# Side-chain changes in a nanobody against a staphylococcal PBECR4 domain

The target is a PBECR4 domain-containing protein from Staphylococcaceae.

Target sequence: MNKYYIINSLNEIDLQMVVNDYLESFTKERLLIHTTYEKLKEFEIRFSKRDIHHLLGFHKVINKNNHATKTLQSILEGNLTIKEMRKHPNFGEIKNRLLNYNFLHKCFIDKKIKLCVIPKEKNKNPQKLEVVFIDHHNDIRMLLGLKMDCSKKYYVPATMYQMNDSSVYNRTKRTNITSIEWKPY

Starting nanobody, numbered sequentially: EVQLVESGGGLVQAGDSLRLSCTASGRTFSILLMAWFRQAPGKEREFVSVIRTFTGKTDYADSVRGRFSISADSAKNTVYLQMNSLKPEDTAVYYCAVNTRPVSNLLRGPEDYDHWGQGTQVTVSS

In silico complex, binder last:
Amino acid sequence: MNKYYIINSLNEIDLQMVVNDYLESFTKERLLIHTTYEKLKEFEIRFSKRDIHHLLGFHKVINKNNHATKTLQSILEGNLTIKEMRKHPNFGEIKNRLLNYNFLHKCFIDKKIKLCVIPKEKNKNPQKLEVVFIDHHNDIRMLLGLKMDCSKKYYVPATMYQMNDSSVYNRTKRTNITSIEWKPY
Amino acid sequence: EVQLVESGGGLVQAGDSLRLSCTASGRTFSILLMAWFRQAPGKEREFVSVIRTFTGKTDYADSVRGRFSISADSAKNTVYLQMNSLKPEDTAVYYCAVNTRPVSNLLRGPEDYDHWGQGTQVTVSS
């Protein structure tokens, strides 16, 4: 019995189900992470309703006059489908993000992520990410990067994509994750 | 599998208000629409109201429009039906239902809903 919406192929992707699943699975509670790194033993992640828009790259394949909230509403209403999105010339740039949407669930619902990267040196952190999750999913390596929110109180998801072999994050020291807990707001 | 539990029914006087609740559990990630239906004795189950939970888009049967209001608390997986200015003809068993299949329209037919609650009795006396 599936705990969440699973994507197995491009032809199976229903954007209405993807966005509905994201809102249900990630936006109702806050995420508390513990690590072995003394300078970041505990941190909080908050997924906002609109974060899925940039995480899946919808901004690259949607009319620039439509901002994230309107695009997500159109998807939730069934008015914007994968069939229409695939017609955009930039669709190839986001295809692997869509196919690997469940990387989020592997990390934080199934709690299978065991390591993270906490970059300490500017020359080894070109994307200026504060916490990075890297793991295999569907035989490719996926990256989810976090940045500190402007409030300085929690981290937010900033980017998710398929890593290439040349990424500096491949060679950056890993930190152990000791617990992953969902907490009420 | 989705389970639905209604509450809030009862006996009231014409002109009174009641608030029904329906809480969903189980595979709630699949719930796209939540709706209320009602069935009076000797009659067919009829549509009352529907909400698309994450957008808040709603629809109502003409017989209740302006008197009833549907809302959702997504954090609690709960939908509410606020029933105001109740009339004896509102007397019925009220059922909560959900649609879990992708759809662009707000659906009004009972055949469009694949999970149902047990129902809660609302009785409005003269």
């Amino acid at each position: 019995m599936n705990k969440y919406y699973i994507i197995n192929s491009l032809n199976e992707i229903d954007l209405q189900m993807v966005v509905n699943d994201y809102l249900e699975s990630f936006t109702k509670e806050r995420l508390l992470i513990h690590t072995t790194y003394e300078k970041l033993k505990e941190f909080e992640i908050r997924f906002s309703k609109r974060d899925i828009h940039h995480l899946l790259g919808f901004h690259k394949v949607i009319n620039k006059n439509n901002h994230a909230t309107k695009t997500l509403q159109s998807i939730l209403e069934g008015n914007l489908t994968i069939k229409e999105m695939r017609k955009h010339p930039n669709f190839g740039e986001i295809k692997n993000r869509l196919l690997n949407y469940n990387f989020l669930h592997k990390c934080f619902i199934d709690k299978k992520i065991k390591l993270c990267v906490i970059p300490k040196e500017k020359n080894k952190n070109p994307q200026k990410l504060e916490v990075v999750f890297i793991d295999h999913h569907n035989d490719i390596r996926m990256l989810l990067g976090l940045k500190m929110d402007c409030s300085k109180k929690y981290y937010v998801p900033a980017t998710m994509y398929q890593m290439n072999d040349s990424s500096v994050y491949n060679r950056t020291k890993r930190t152990n994750i000791t617990s992953i807990e969902w907490k009420p707001y | 599998e989705v389970q639905l539990v209604e509450s809030g029914g009862g006996l009231v006087q014409a002109g009174d208000s009641l608030r029904l609740s329906c809480t969903a559990s189980g595979r709630t990630f699949s719930i796209l629409l939540m709706a209320w239906f009602r069935q009076a004795p000797g009659k067919e189950r009829e549509f009352v109201s529907v909400i698309r939970t994450f957008t808040g888009k709603t629809d109502y049967a003409d017989s209740v429009r302006g008197r009833f209001s549907i809302s959702a608390d997504s954090a609690k997986n709960t939908v509410y039906l606020q029933m105001n200015s109740l009339k004896p003809e509102d007397t019925a068993v009220y059922y909560c239902a959900v649609n879990t299949r992708p759809v662009s329209n707000l659906l009004r037919g009972p055949e469009d809903y694949d999970h149902w609650g047990q129902g809660t009795q609302v009785t409005v006396s003269s």

All structures and binding changes described here are computed predictions, unconfirmed by measurement.

## Trial 1: L32M/P102A

The binder's L32, in CDR1, rests against the target's helical Q16, M17 and N20, while P102, in CDR3, lies against target D14. The variant is far inferior by the score, and the starting sequence remains the working design.

No reliable binding mode emerges. Methionine is more flexible than leucine and alanine frees a backbone that proline restrains, so either could loosen the fit.

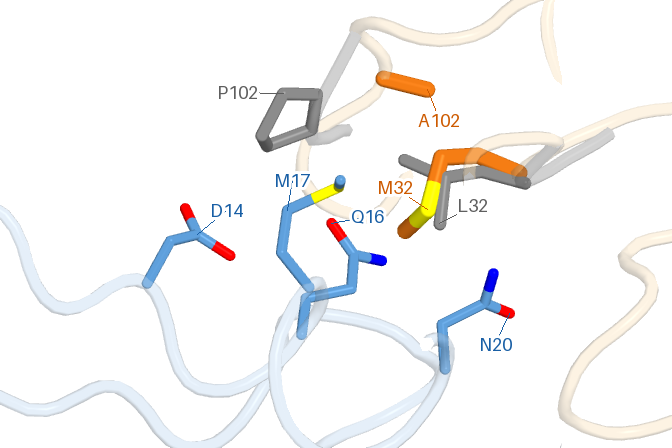
L32M/P102A overlaid on the earlier pose near target D14, Q16, M17 and N20, with old side chains gray, new ones orange and target residues blue. Throughout, dashed lines are the polar contacts of just the one model drawn; the text counts only contacts that most of the models share.

## Trial 2: F29T/P102A

P102A returns, now with a change at CDR1's F29, whose ring lies among target K3, Y4, Y5, M17, D21 and E24. The pair is expected to reduce affinity sharply and is dropped.

The model cannot place this variant with confidence. Threonine is probably too small to fill the ring's space, although P102A may share the blame.

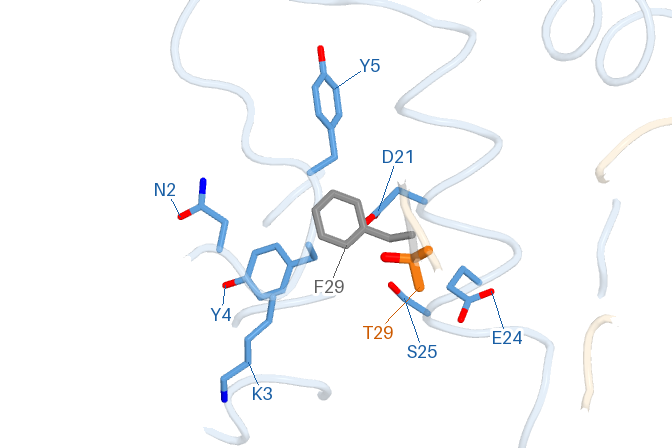
F29T overlaid on the earlier pose near target K3, Y4, Y5, D21 and E24.

## Trial 3: T100Y/V103R

In CDR3, T100 only grazes target M17, and V103 hydrogen-bonds through its backbone to target Q16. The modelled interface deteriorates badly, and neither change is kept.

The binding mode becomes uncertain. Both replacements are much larger and may crowd the loop where it meets the helix.

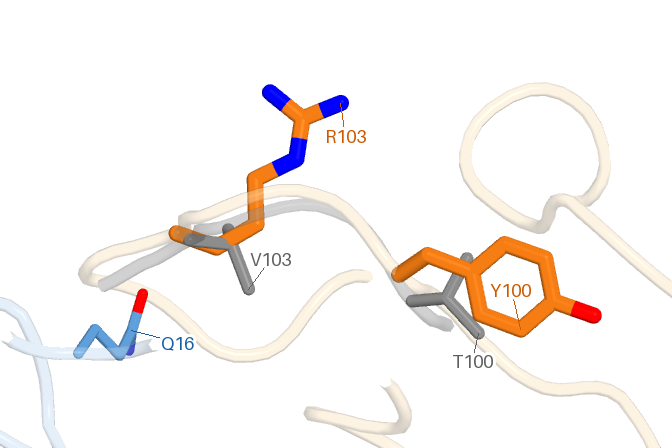
T100Y/V103R beside target Q16.

## Trial 4: F54L/S104V

CDR2's F54 sits against target N20, L23, E24 and K28, and CDR3's S104 touches target G78. This variant is expected to be a much weaker binder and is set aside.

There is no dependable pose to inspect. Leucine keeps the hydrophobic character but loses the flat ring, which may matter here; valine's branching could also disturb CDR3.

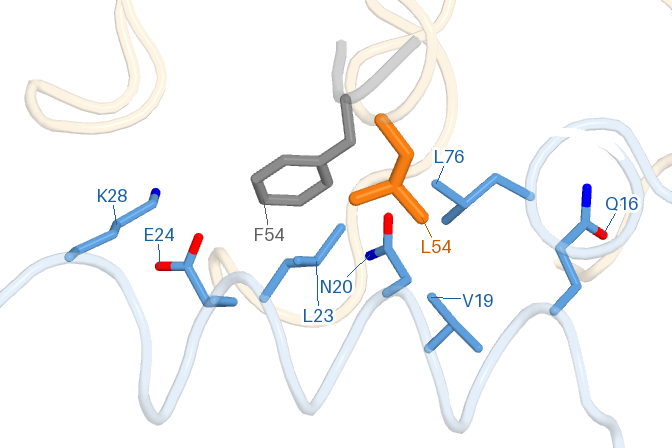
F54L overlaid on the earlier pose near target N20, L23, E24, K28 and L76.

## Trial 5: R27S/R52E

CDR1's R27 lies against target M1 and hydrogen-bonds to the backbone of target N2. CDR2's R52 bonds to the backbone of target L76 and leans on target E77. Replacing both is predicted to be very harmful, so the arginines stay.

No convincing complex forms in the model. Serine lacks arginine's reach, while glutamate cannot donate a hydrogen bond to a backbone carbonyl and may be repelled by target E77.

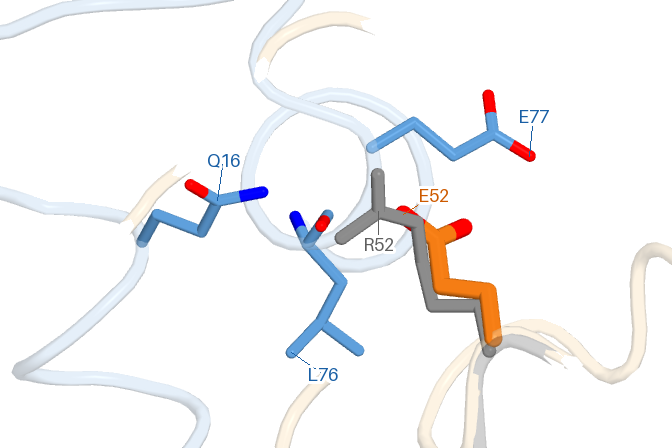
R52E overlaid on the earlier pose near target Q16, L76 and E77.

## Trial 6: S30K/P102S

CDR1's S30 just brushes target M17 and N20, and P102 rests on target D14. The modelled interface improves, and this variant becomes the working design.

K30 now lies against target M17, and S102 hydrogen-bonds to target D14 and Q16. Lysine's long carbon chain plausibly suits methionine, and serine's hydroxyl suits those polar neighbors. Because the changes come together, neither can be credited alone.

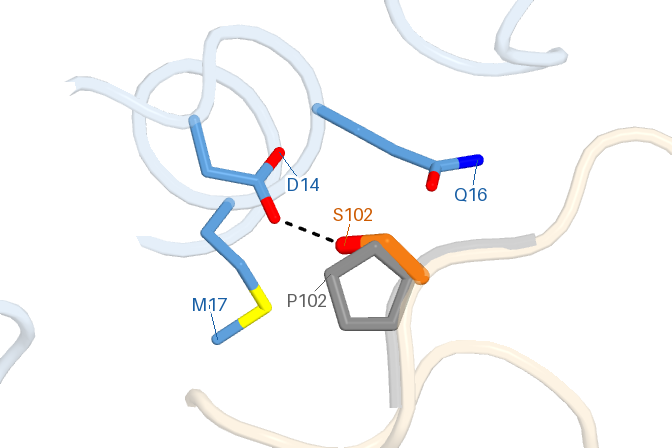
P102S beside target D14, Q16 and M17.

## Trial 7: F29T/L32Q

Both changes fall in CDR1, where F29 meets the target's N-terminal loop and adjoining helix, and L32 covers target Q16, M17 and N20. By the score, the result is far inferior to the working design and is discarded.

The pose is unresolved. Two hydrophobic side chains become polar, probably weakening the packing around target M17. F29T has now fared poorly with two different partners, which strengthens the suspicion against it.

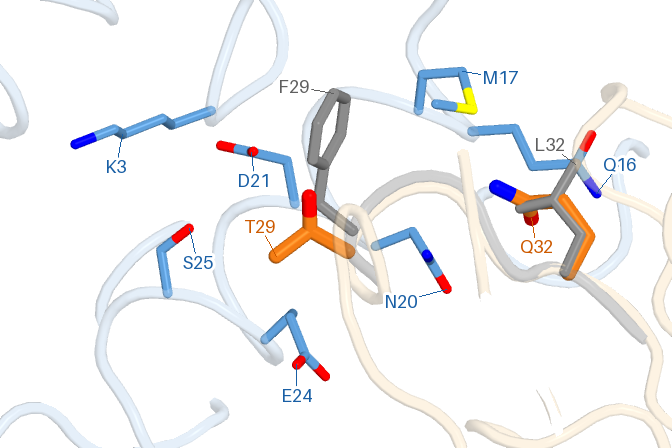
F29T/L32Q overlaid on the earlier pose near target K3, Q16, M17, N20, D21 and E24.

## Trial 8: R27P/S102L

R27 holds the target's N-terminus at M1 and N2, and S102 hydrogen-bonds to target D14 and Q16. Affinity is expected to fall steeply, so the working design stands.

The model finds no trustworthy arrangement. Neither new side chain can form hydrogen bonds; proline may also bend CDR1, and leucine may be too bulky beside target D14.

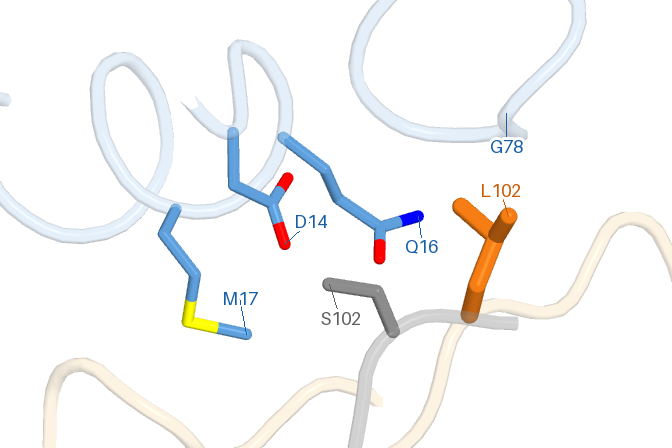
S102L beside target D14, Q16, M17 and G78.

## Trial 9: F54I/S104T

These changes replace the ring that covers target N20, L23, E24 and K28, and the serine next to target G78. They are predicted to be strongly harmful and are not retained.

Placement is again doubtful. As in trial 4, position 54 loses its aromatic ring while position 104 gains a branch near the backbone, so the two explanations remain entangled.

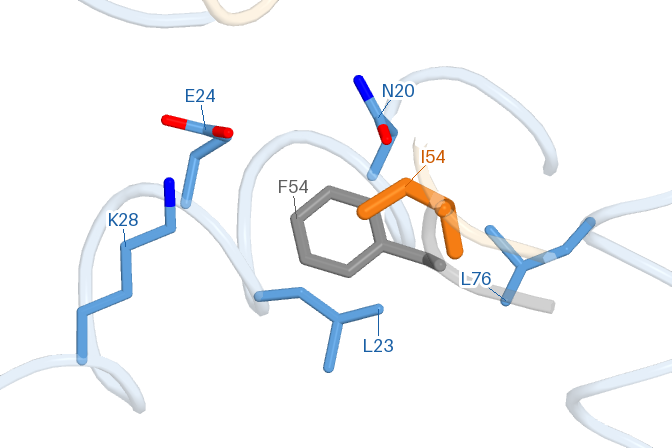
F54I beside target N20, L23, E24, K28 and L76.

## Trial 10: F54Y/S104K

The same positions change again: F54, against target N20, L23, E24 and K28, and S104, against target G78. The variant is expected to be a stronger binder and takes over as the working design.

Y54 keeps the packing on target N20, L23 and E24, trades K28 for L76, and hydrogen-bonds to E24. Meanwhile, the binder's framework N77 loses a hydrogen bond to that glutamate. K104 only skims target E77, G78 and N79. A ring with an added hydroxyl seems well matched to this partly polar surface, though lysine's charge near target E77 might also help.

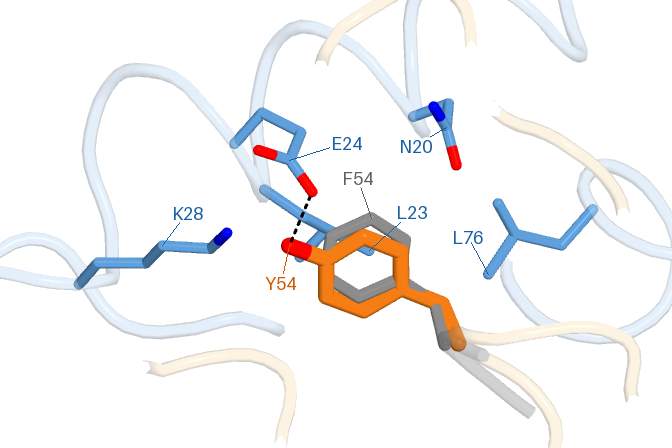
F54Y beside target N20, L23, E24, K28 and L76.

## Trial 11: K30F/T55R

In the working design, K30 makes only glancing contact with target M17 and N20, while CDR2's T55 sits against the helix bearing target Q73 and L76. The modelled interface deteriorates severely, and both changes are rejected.

No clear pose results. Arginine may be too long for threonine's place, or a rigid ring may fit poorly where lysine can bend.

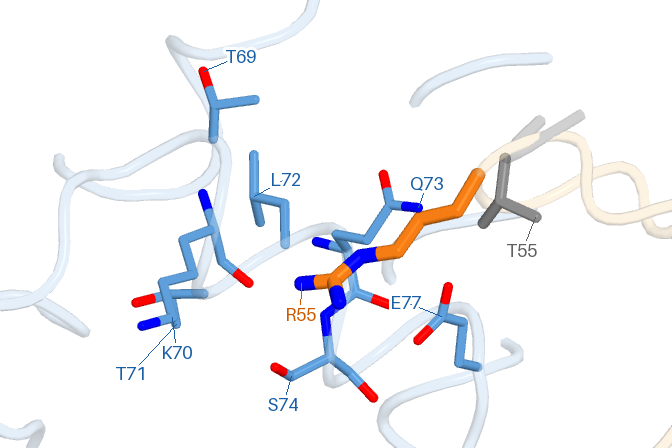
T55R overlaid on the earlier pose near target L72, Q73, S74 and E77.

## Trial 12: K30R/T55K

Here arginine replaces the lysine near target M17 and N20, and lysine replaces the threonine on target Q73 and L76. The pair is expected to reduce affinity greatly and is left behind.

The complex cannot be modelled confidently. K30R preserves charge, so suspicion falls more on a long, positive side chain at position 55, although neither change is tested alone.

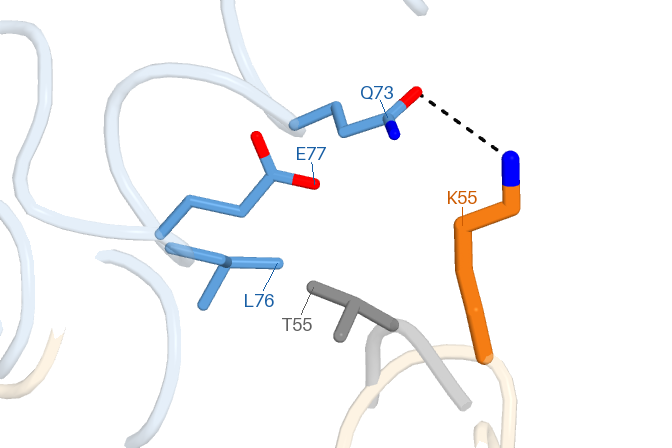
T55K beside target Q73, L76 and E77.

## Trial 13: F29R/T53L

F29 currently contacts target K3, Y4, Y5, D21 and E24, with a backbone hydrogen bond to N20. CDR2's T53 has no lasting target contact. This variant is far inferior by the score, leaving the working design unchanged.

R29 keeps the N20 bond, lies against target Y4 and E24, and hydrogen-bonds to target S25 and the K3 backbone, but no longer packs against K3, Y5 or D21. L53 stays clear of the target. Elsewhere, binder K30 settles on target M17, and binder Y54 and N77 bond to target K28 and E24, respectively. The added hydrogen bonds apparently cannot replace the ring's packing, though T53L could also distort CDR2.

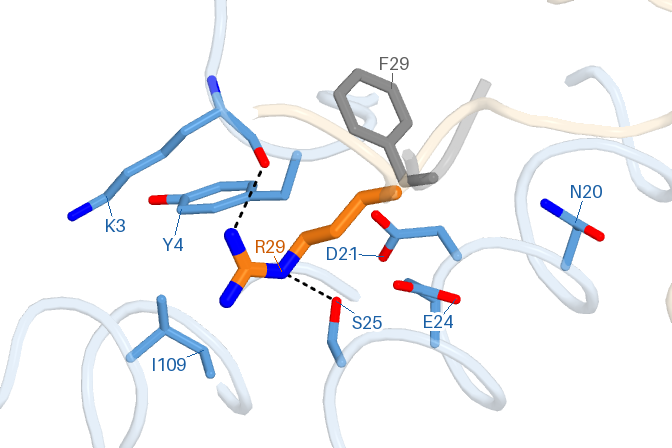
F29R beside target K3, Y4, N20, D21, E24 and S25.

## Trial 14: L32Y/S102P

L32 fits against target Q16, M17 and N20, and S102 bonds to target D14 and Q16. A much weaker binder is predicted, and the variant is not adopted.

Its position on the target is uncertain. Tyrosine may be too large for leucine's site. Proline removes serine's hydroxyl, but the starting design accommodated it here.

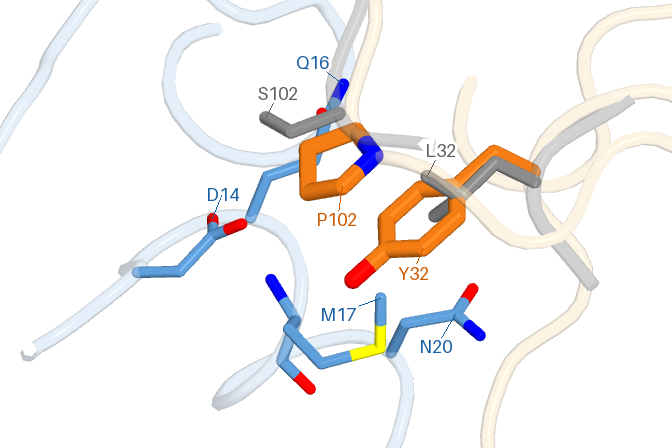
L32Y/S102P overlaid on the earlier pose near target D14, Q16, M17 and N20.

## Trial 15: S102P/V103S

S102P again replaces the serine bonded to target D14 and Q16, this time with a change at V103, whose backbone bonds to Q16. The combination is expected to enhance affinity and becomes the working design.

P102 rests against target D14 and M17, and S103 preserves the backbone bond. Binder K30 and K104 settle onto target M17 and G78, respectively. Proline may steady the loop while the smaller serine lets it seat more closely. The serine hydrogen bonds at position 102 appear dispensable, which points toward L32Y as the problem in trial 14.

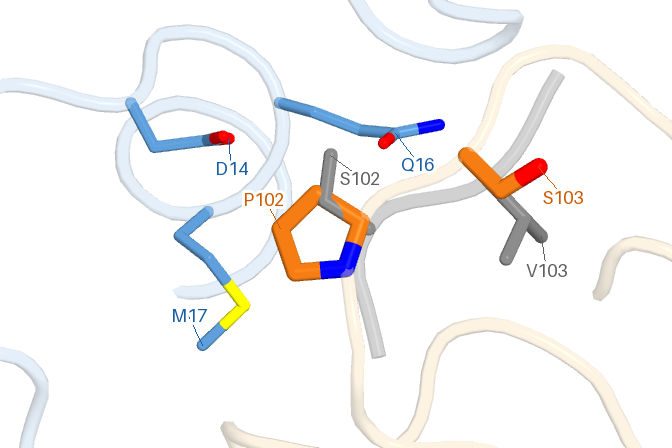
S102P/V103S beside target D14, Q16 and M17.

## Trial 16: Y54W/K104W

Y54 covers target N20, L23, E24 and L76 and hydrogen-bonds to E24, while K104 touches target G78. The two tryptophans are predicted to be highly harmful and are not kept.

No credible pose is found. Tryptophan lacks tyrosine's hydroxyl, and its bulk may be excessive at either site.

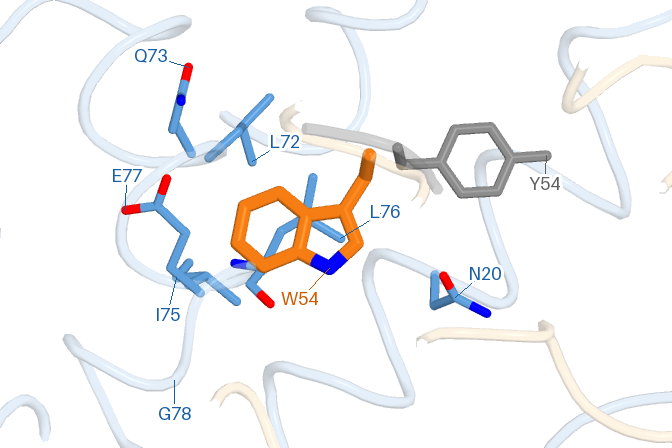
Y54W overlaid on the earlier pose near target N20, L72, Q73, L76 and E77.

## The final design

The best design comes from trial 15 and differs from the start by S30K/F54Y/V103S/S104K, with P102 restored. It is expected to be a much stronger binder than the start, and its interface is modelled with confidence.

Final sequence: EVQLVESGGGLVQAGDSLRLSCTASGRTFKILLMAWFRQAPGKEREFVSVIRTYTGKTDYADSVRGRFSISADSAKNTVYLQMNSLKPEDTAVYYCAVNTRPSKNLLRGPEDYDHWGQGTQVTVSS

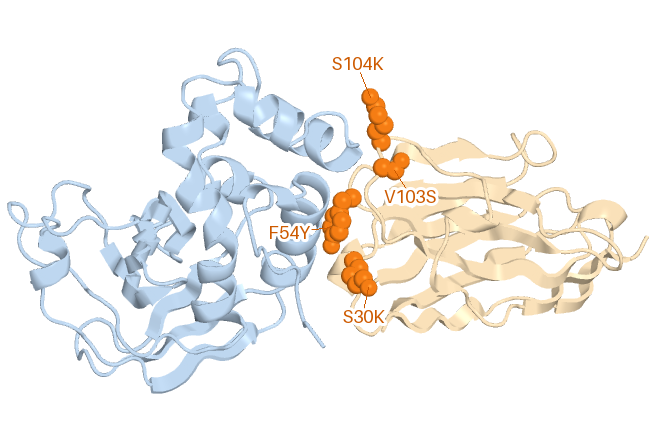
The final complex, with the target pale blue, the binder pale orange and side chains that differ from the start as orange spheres.

## What this target wants from a binder

The predictions favor a hydrophobic CDR1 core on the target helix running from Q16 to E24. Binder F29 bridges that helix and the N-terminal loop, L32 and the flexible K30 lie against target M17, and the backbones of binder F29 and I31 bond to target N20. Binder R27 holds the target's N-terminus, and binder T28 bonds to target E24.

In CDR2, they favor tyrosine at 54, combining a ring for target L23 and L76 with a hydroxyl suited to E24. Arginine at 52 and a compact threonine at 55 meet the helix carrying target L76. In CDR3, proline or serine works at 102, with the best model pairing proline with a small serine at 103 and a lysine at 104.

The predictions argue against losing the ring at 29 or 54, replacing L32, removing the arginines at 27 and 52, placing long charged side chains at 55, or adding bulk at 100 through 103. Because every change was tested in a pair, these preferences remain inferences about individual positions.